Mutating an antibody against a molybdopterin synthase sulfur carrier subunit

One arginine stood out on this Prolixibacteraceae molybdopterin synthase sulfur carrier subunit, a positive charge beside a surface of phenylalanines and small polar residues. Every structure and binding effect described here was predicted by computer, not measured.

Target: MESTIQVTCFAGLKKYFAGELTLNLVLPTAYENVLEEMKRINPEATEILDSCRIAACQTFVPLKSLMTSDEPIFIVPPSSGG

Starting antibody Fv: VH: QVQLVQSGAEVKKPGSSVKVSCKASGYTLDLVFTHWVRQAPGQGLEWIGYIDAGRDYAEYNQKFKDKATITADESTNTAYMELSSLRSEDTAVYYCARGIFYIDYWGQGTLVTVSS VL: DIQMTQSPSTLSASVGDRVTITCSASSSVKYLHWYQQKPGKAPKLLIYTTTKLHSGVPARFSGSGSGTEFTLTISSLQPDDFATYYCHQHKFSSQTFGQGTKVEVK

A model of the two together, with the target as the first chain:
């Protein structure tokens, strides 16, 4: 079943995406597939997205782990260019 | 059962340094940032900085960049903040706290008193 | 740095009152968070991301606002709500608390 996922982008990601966006994904899916869908939407963000972590429920999640619910997620690039 | 337990109160002389510990349980330090926040007696909250233990990277409030050093030891799941060149105006309760976009859990606080 | 100014600094209220605390930012912030602190205790999270109640926070608490102006509202003050409240803006390298609003017994 396809779910609507609320995604918040920070820092340098705002050059490539609105600060908030929605994605339609079939759950469950690996968190890394969120980044892959974002790359499909804007391929120019590929390099910065490859350095991003994803946070859900205030902790970073392993990108290969499964997203099983439609809770909001946050895409976190390296801070201060780091 | 997220918990942050800080080291005990310290009384220090001006010009010395202090290192406060913050032991995390219920999670590992690499999953979230650890922040340090101070509160002088009768005053508000002041953010000092955070550490991203997973990347071994600390960010500081510019005011504290030459005062505080934030570190973490993942093997003991403990964060540290060292304050140097202590002055009487550094007397405060120092909190560690966790969060990425907002702080959701706080340590109990460590009173550091700087007096002659 | 973004300065956060809370109003009022001190508020005297009675149980049952509707209490409103404001937080003004010196420039636009996207998300604002609210904390409650009682004497001798660490702060605790009330509201995150401007409007969302943290787990276990009573429904009488609410947050609103955008841009530079944000509010925390307690719809019917309870005895447990006499405390100091702080707003907090969070950008990874820049975080600022408001100076606090003390809510005390009238």
């Amino acid at each position: 079943m396809e779910s609507t996922i609320q995604v918040t982008c920070f820092a340098g990601l705002k050059k490539y995406f609105a600060g908030e966006l929605t994605l339609n994904l079939v759950l469950p899916t690996a968190y890394e597939n969120v980044l892959e869908e974002m790359k499909r939407i804007n391929p120019e963000a590929t390099e910065i997205l490859d350095s991003c972590r994803i946070a859900a429920c205030q902790t970073f999640v392993p990108l290969k782990s499964l997203m099983t619910s439609d809770e909001p997620i946050f895409i976190v690039p390296p801070s201060s260019g780091g | 059962q997220v918990q942050l337990v800080q080291s005990g109160a310290e009384v220090k002389k001006p010009g010395s340094s202090v290192k406060v510990s913050c032991k995390a349980s219920g999670y590992t330090l690499d999953l979230v940032f650890t922040h340090w926040v101070r509160q002088a007696p009768g005053q508000g909250l002041e953010w000092i900085g955070y550490i991203d233990a997973g990347r071994d990277y600390a960010e500081y409030n510019q005011k504290f960049k030459d005062k505080a050093t934030i570190t973490a030891d993942e093997s003991t799941n403990t964060a540290y903040m060292e304050l140097s060149s202590l002055r009487s105006e550094d007397t405060a309760v120092y909190y560690c706290a966790r969060g990425i976009f907002y702080i959701d859990y706080w340590g109990q606080g460590t009173l550091v008193t700087v007096s002659s | 740095d973004i300065q956060m100014t809370q109003s009022p600094s001190t508020l005297s209220a009675s149980v049952g009152d509707r209490v409103t605390i404001t937080c003004s930012a010196s420039s636009s912030v996207k998300y604002l968070h609210w904390y409650q602190q009682k004497p001798g205790k660490a702060p605790k999270l009330l509201i995150y991301t401007t409007t969302k109640l943290h787990s276990g926070v009573p429904a009488r608490f609410s947050g609103s606002g955008s841009g530079t102006e944000f509010t925390l509202t307690i719809s019917s003050l309870q005895p447990d709500d006499f405390a100091t409240y702080y707003c907090h803006q969070h950008k990874f390298s820049s975080q600022t608390f408001g100076q606090g609003t003390k809510v005390e017994v009238k």

Numbering is sequential along each chain. That arginine, target Arg53, formed a salt bridge with heavy-chain Asp52, while heavy-chain CDR3 lay across target Gln58 and a hydrophobic patch. Each mutant was built from the best design so far, the current lead, and compared with it.

Changing heavy-chain arginine 55 to glutamate, in CDR2, left the predicted interaction about the same. Arginine had hydrogen-bonded to the backbone of target Ser51 and packed against Pro78 and Arg53, despite the like charge. Glutamate made a salt bridge with Arg53 but gave up Ser51 and Pro78, apparently an even trade. The lead stood.

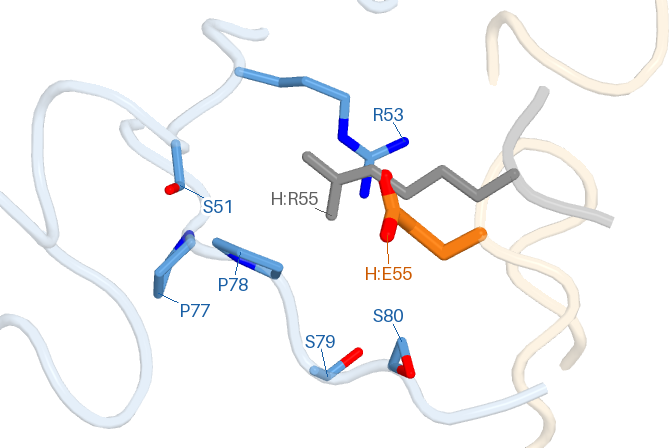
Heavy-chain arginine 55 to glutamate near target Ser51, Arg53 and Pro78, with the old side chain gray, the new one orange and target residues blue. Only one of the repeated predictions is pictured each time, with dashes for its possible hydrogen bonds; the discussion ignores those that don't recur across predictions.

Heavy-chain phenylalanine 101 to tyrosine, in CDR3, also brought no real predicted change and was not kept. Phenylalanine had nestled against target Phe10, Ala55, Phe74 and Val76. Tyrosine retained only Phe74 of these, but hydrogen-bonded to the Cys57 backbone, while heavy-chain Phe33 reached target Phe10, perhaps compensating.

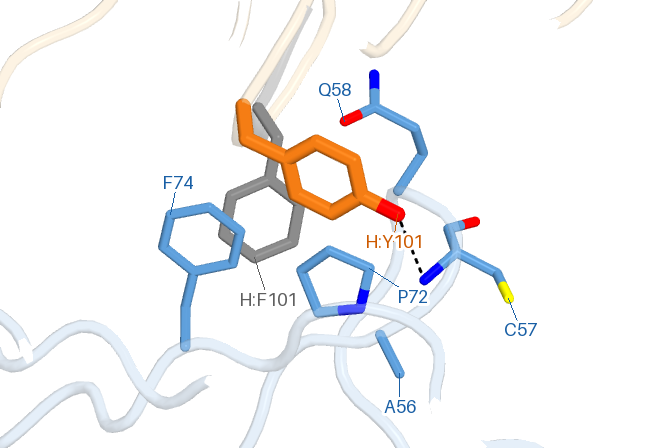
Heavy-chain phenylalanine 101 to tyrosine near target Cys57, Gln58 and Phe74, with the old binder overlaid on the new pose.

A mutant combining heavy-chain aspartate 30 to lysine, phenylalanine 33 to glutamate, arginine 55 to lysine and tyrosine 102 to aspartate was predicted to bind far less tightly. It could not be placed reliably on the target. Charges had replaced the rings lying against target Phe60 and Gln58, a plausible cost, though no single mutation could be blamed.

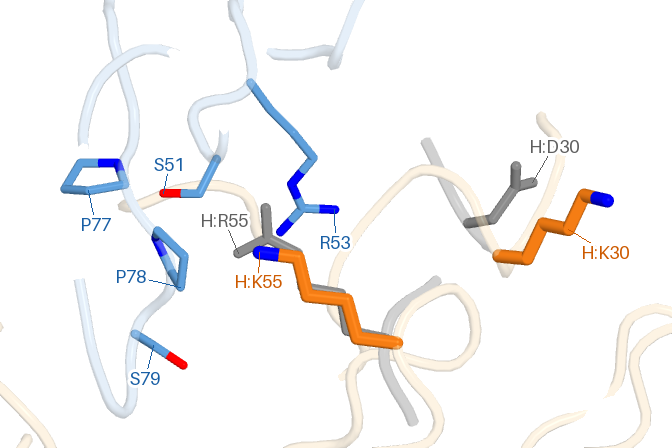
Heavy-chain arginine 55 to lysine and aspartate 30 to lysine, with target Ser51, Arg53 and Pro78.

Computationally, heavy-chain tyrosine 57 to lysine with light-chain histidine 90 to glycine bound better, and this mutant became the current lead. Heavy-chain position 57 only grazed target Ser79 and Ser80 before and after, and light-chain position 90 made no lasting contact. Heavy-chain Glu59 gained a hydrogen bond to target Ser79, so the benefit may have been indirect.

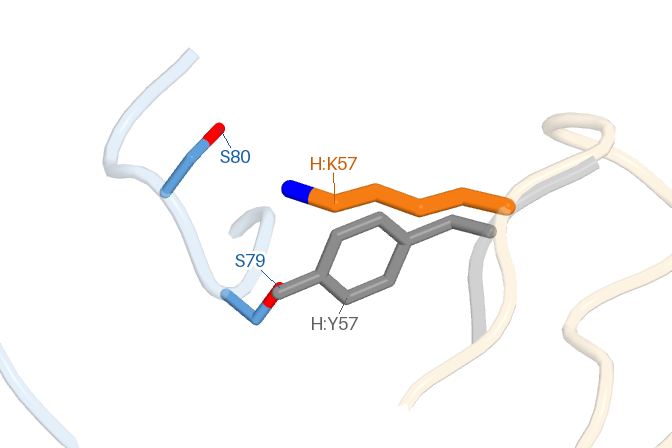
Heavy-chain tyrosine 57 to lysine beside target Ser79 and Ser80.

When heavy-chain phenylalanine 101 to tyrosine was tried on this lead, the modelled interaction suffered. The ring again lost target Phe10, Ala55 and Val76, now without the Cys57 bond, and light-chain Tyr31 lost its hydrogen bond to target Glu20. Together, the two attempts suggested that a hydroxyl was tolerated here only when other contacts made up for the lost packing.

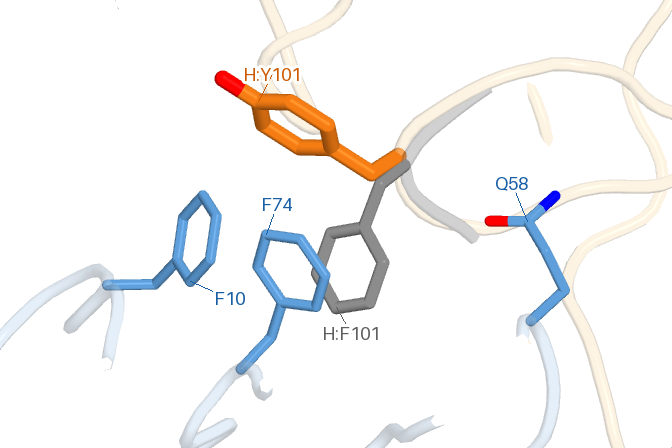
Heavy-chain phenylalanine 101 to tyrosine near target Phe10, Gln58 and Phe74, with the old binder overlaid on the new pose.

Heavy-chain leucine 31 to phenylalanine with arginine 55 to tyrosine was a predicted step back. Tyr55 kept the bond to target Ser51 and added one to Arg53. However, Phe31 lost leucine's packing on target Thr59, and heavy-chain Phe101 slipped off target Val76. The larger residue at 31 may have fitted poorly, but the two effects could not be separated.

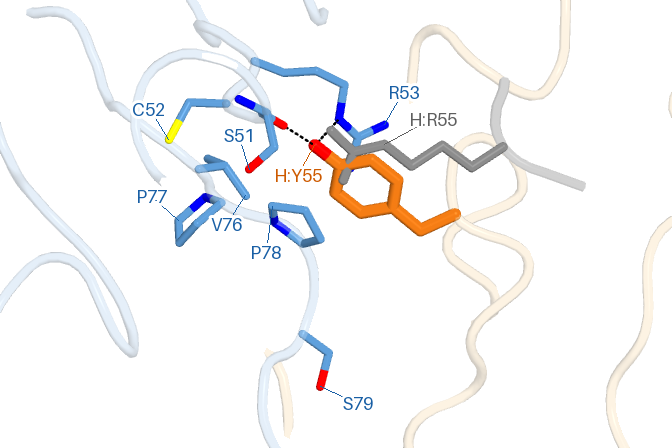
Heavy-chain arginine 55 to tyrosine among target Ser51, Arg53, Pro77 and Pro78.

The mutant carrying heavy-chain aspartate 30 to leucine, in CDR1, was predicted to bind more tightly and became the current lead. Aspartate had just brushed target Phe60, and leucine made no stable contact. Heavy-chain Asp104 gained a hydrogen bond to target Gln58, while other contacts faded, including heavy-chain Glu59 with target Ser79. The contacts did not clearly explain the gain.

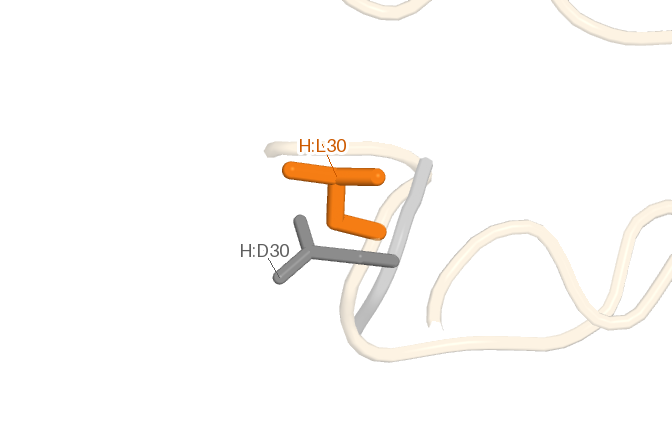
Heavy-chain aspartate 30 to leucine, with no target residue close enough to draw.

Heavy-chain leucine 31 to glutamine, arginine 55 to glutamate and tyrosine 102 to glutamine, together with light-chain phenylalanine 92 to threonine, compared very unfavorably in the calculation. Glu55 bridged to target Arg53 and bonded to Ser79. But heavy-chain residues 101 and 102 both lost their backbone hydrogen bonds to target Gln58, and light-chain Thr92 no longer reached target Val76. Since Glu55 alone had been neutral earlier, the other mutations were likelier causes.

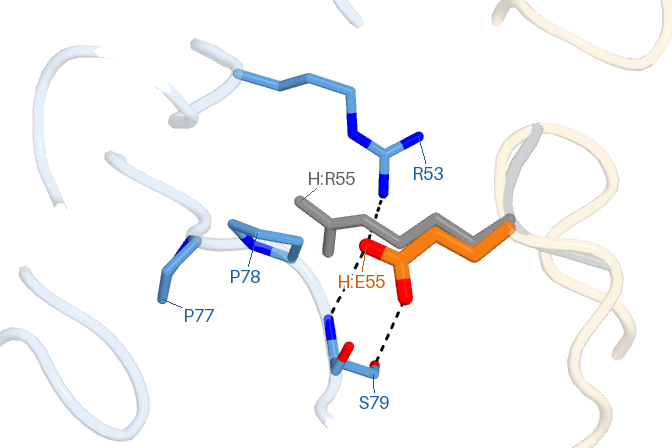
Heavy-chain arginine 55 to glutamate near target Arg53, Pro78 and Ser79, with the old binder overlaid on the new pose.

With heavy-chain glycine 99 to aspartate, the predicted interaction suffered badly, and no dependable pose emerged. Glycine had made only glancing contact with target Gln58. A charged side chain may have crowded this spot or distorted CDR3, since glycine allows backbone shapes that other residues resist.

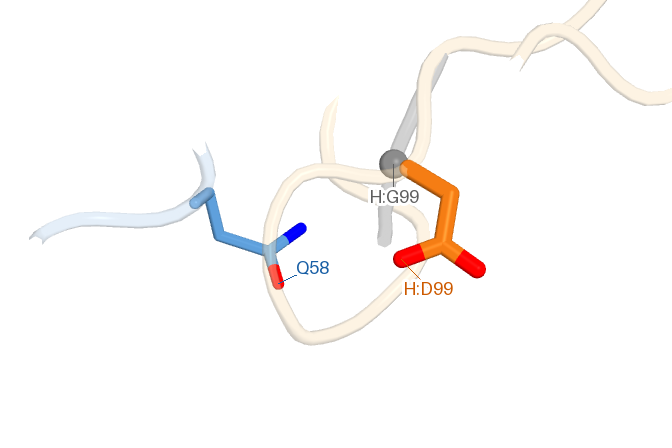
Heavy-chain glycine 99 to aspartate near target Gln58, with the mutant overlaid on the earlier design's pose.

Heavy-chain valine 32 to tyrosine, isoleucine 100 to histidine, tyrosine 102 to serine and aspartate 104 to threonine together marked a large predicted regression. The original residues had all touched the target loop from Gln58 to Phe60. Replacing them at once probably spoiled that fit, although the pose was too uncertain to show how.

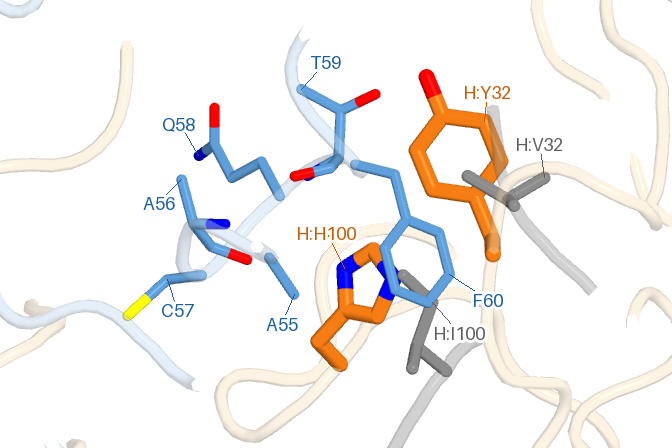
Heavy-chain isoleucine 100 to histidine and valine 32 to tyrosine beside target Gln58, Thr59 and Phe60.

Heavy-chain aspartate 52 to asparagine was expected to bind far less tightly than the current lead. Asparagine is nearly the same shape but uncharged, and the salt bridge with target Arg53 became an ordinary hydrogen bond. New contacts with target Gly81 and Gly82 did not compensate, suggesting that the charge itself mattered.

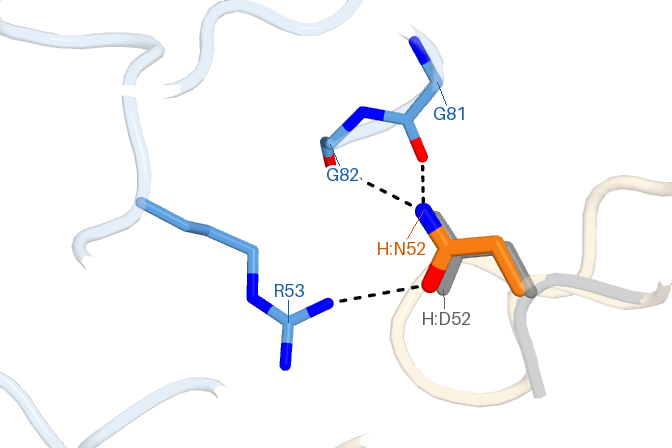
Heavy-chain aspartate 52 to asparagine with target Arg53, Gly81 and Gly82.

Light-chain threonine 51 to serine, lysine 52 to asparagine, lysine 91 to leucine and serine 94 to threonine together bound better in the model, and all were carried forward. Lys91, in CDR3, had scarcely reached target Gly81, whereas leucine packed against target Phe10. The other three made no persistent contact. Hydrophobic cover for Phe10 was a plausible explanation, though that mutation was never tested alone.

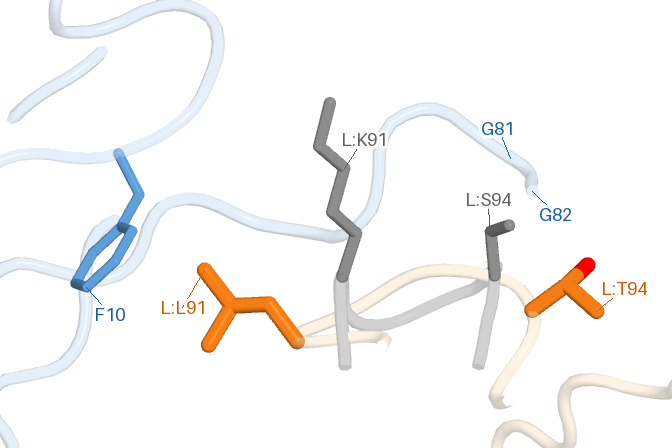
Light-chain lysine 91 to leucine and serine 94 to threonine, with target Phe10, Gly81 and Gly82.

The computed interaction weakened with heavy-chain leucine 31 to isoleucine, phenylalanine 33 to methionine and phenylalanine 101 to serine, plus light-chain leucine 91 to phenylalanine. Met33 still packed on target Phe60 and Phe91 on target Phe10, though Ile31 lost its packing on Phe60. Ser101 kept its backbone bond to target Gln58 but left the hydrophobic patch, probably the main cost.

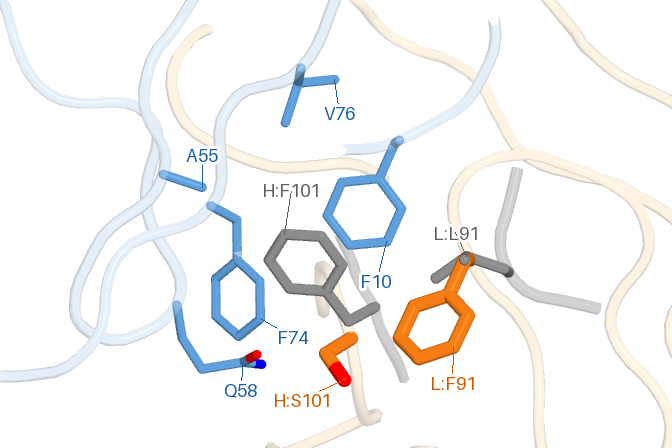
Heavy-chain phenylalanine 101 to serine and light-chain leucine 91 to phenylalanine, with target Phe10, Ala55, Phe74 and Val76.

Heavy-chain glutamate 59 to lysine made no appreciable predicted difference and was not adopted. Neither side chain held a steady contact with the target, which may be why reversing the charge mattered so little.

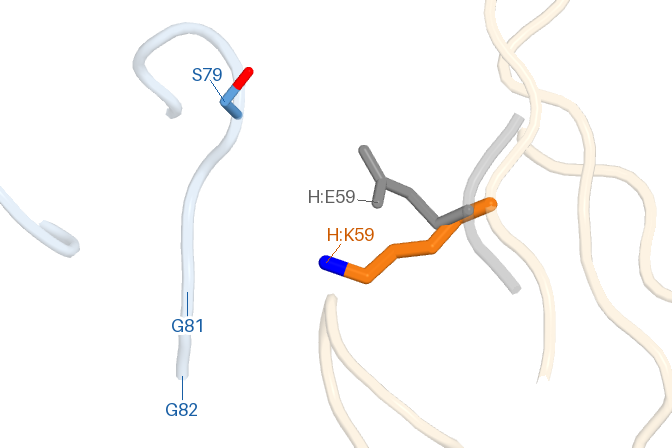
Heavy-chain glutamate 59 to lysine, with target Ser79, Gly81 and Gly82.

Heavy-chain leucine 31 to glutamate with isoleucine 100 to alanine was predicted to bind much more weakly. Glu31 kept the backbone hydrogen bond to target Phe60 but no longer packed against it, and Ala100 lost target Thr59 and Phe60, reaching only Gln58. Stripping hydrophobic cover from Phe60 likely explained the drop.

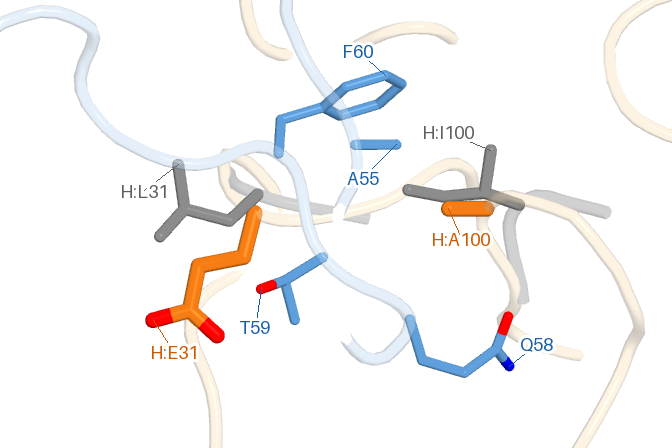
Heavy-chain isoleucine 100 to alanine and leucine 31 to glutamate beside target Gln58, Thr59 and Phe60.

The best design, predicted with a confident interface to bind far better than the start, combined heavy-chain Leu30 and Lys57 with light-chain Ser51, Asn52, Gly90, Leu91 and Thr94.

Final antibody Fv: VH: QVQLVQSGAEVKKPGSSVKVSCKASGYTLLLVFTHWVRQAPGQGLEWIGYIDAGRDKAEYNQKFKDKATITADESTNTAYMELSSLRSEDTAVYYCARGIFYIDYWGQGTLVTVSS VL: DIQMTQSPSTLSASVGDRVTITCSASSSVKYLHWYQQKPGKAPKLLIYTTSNLHSGVPARFSGSGSGTEFTLTISSLQPDDFATYYCHQGLFSTQTFGQGTKVEVK

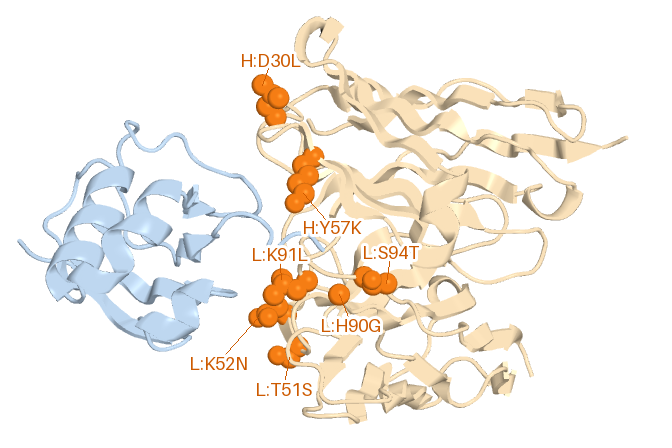
The final complex, with the target pale blue, the binder pale orange and side chains that differ from the start as orange spheres.

Against this target, the predictions favored a negative charge at heavy-chain position 52, facing target Arg53, and phenylalanine at heavy-chain 101, on target Phe10, Ala55, Phe74 and Val76. Hydrophobic light-chain residues 91 and 92 extended that cover. The target loop from Gln58 to Phe60 appeared to prefer heavy-chain Leu31, Phe33 and Ile100 for packing, with Asp104 and the backbone of Phe101 and Tyr102 hydrogen-bonding to Gln58. Heavy-chain positions 55 and 59 tolerated either charge. The predictions argued against neutralizing heavy-chain Asp52, putting aspartate in place of heavy-chain Gly99, or trading the hydrophobic contact residues for small or charged ones, although that last lesson came from combined mutations.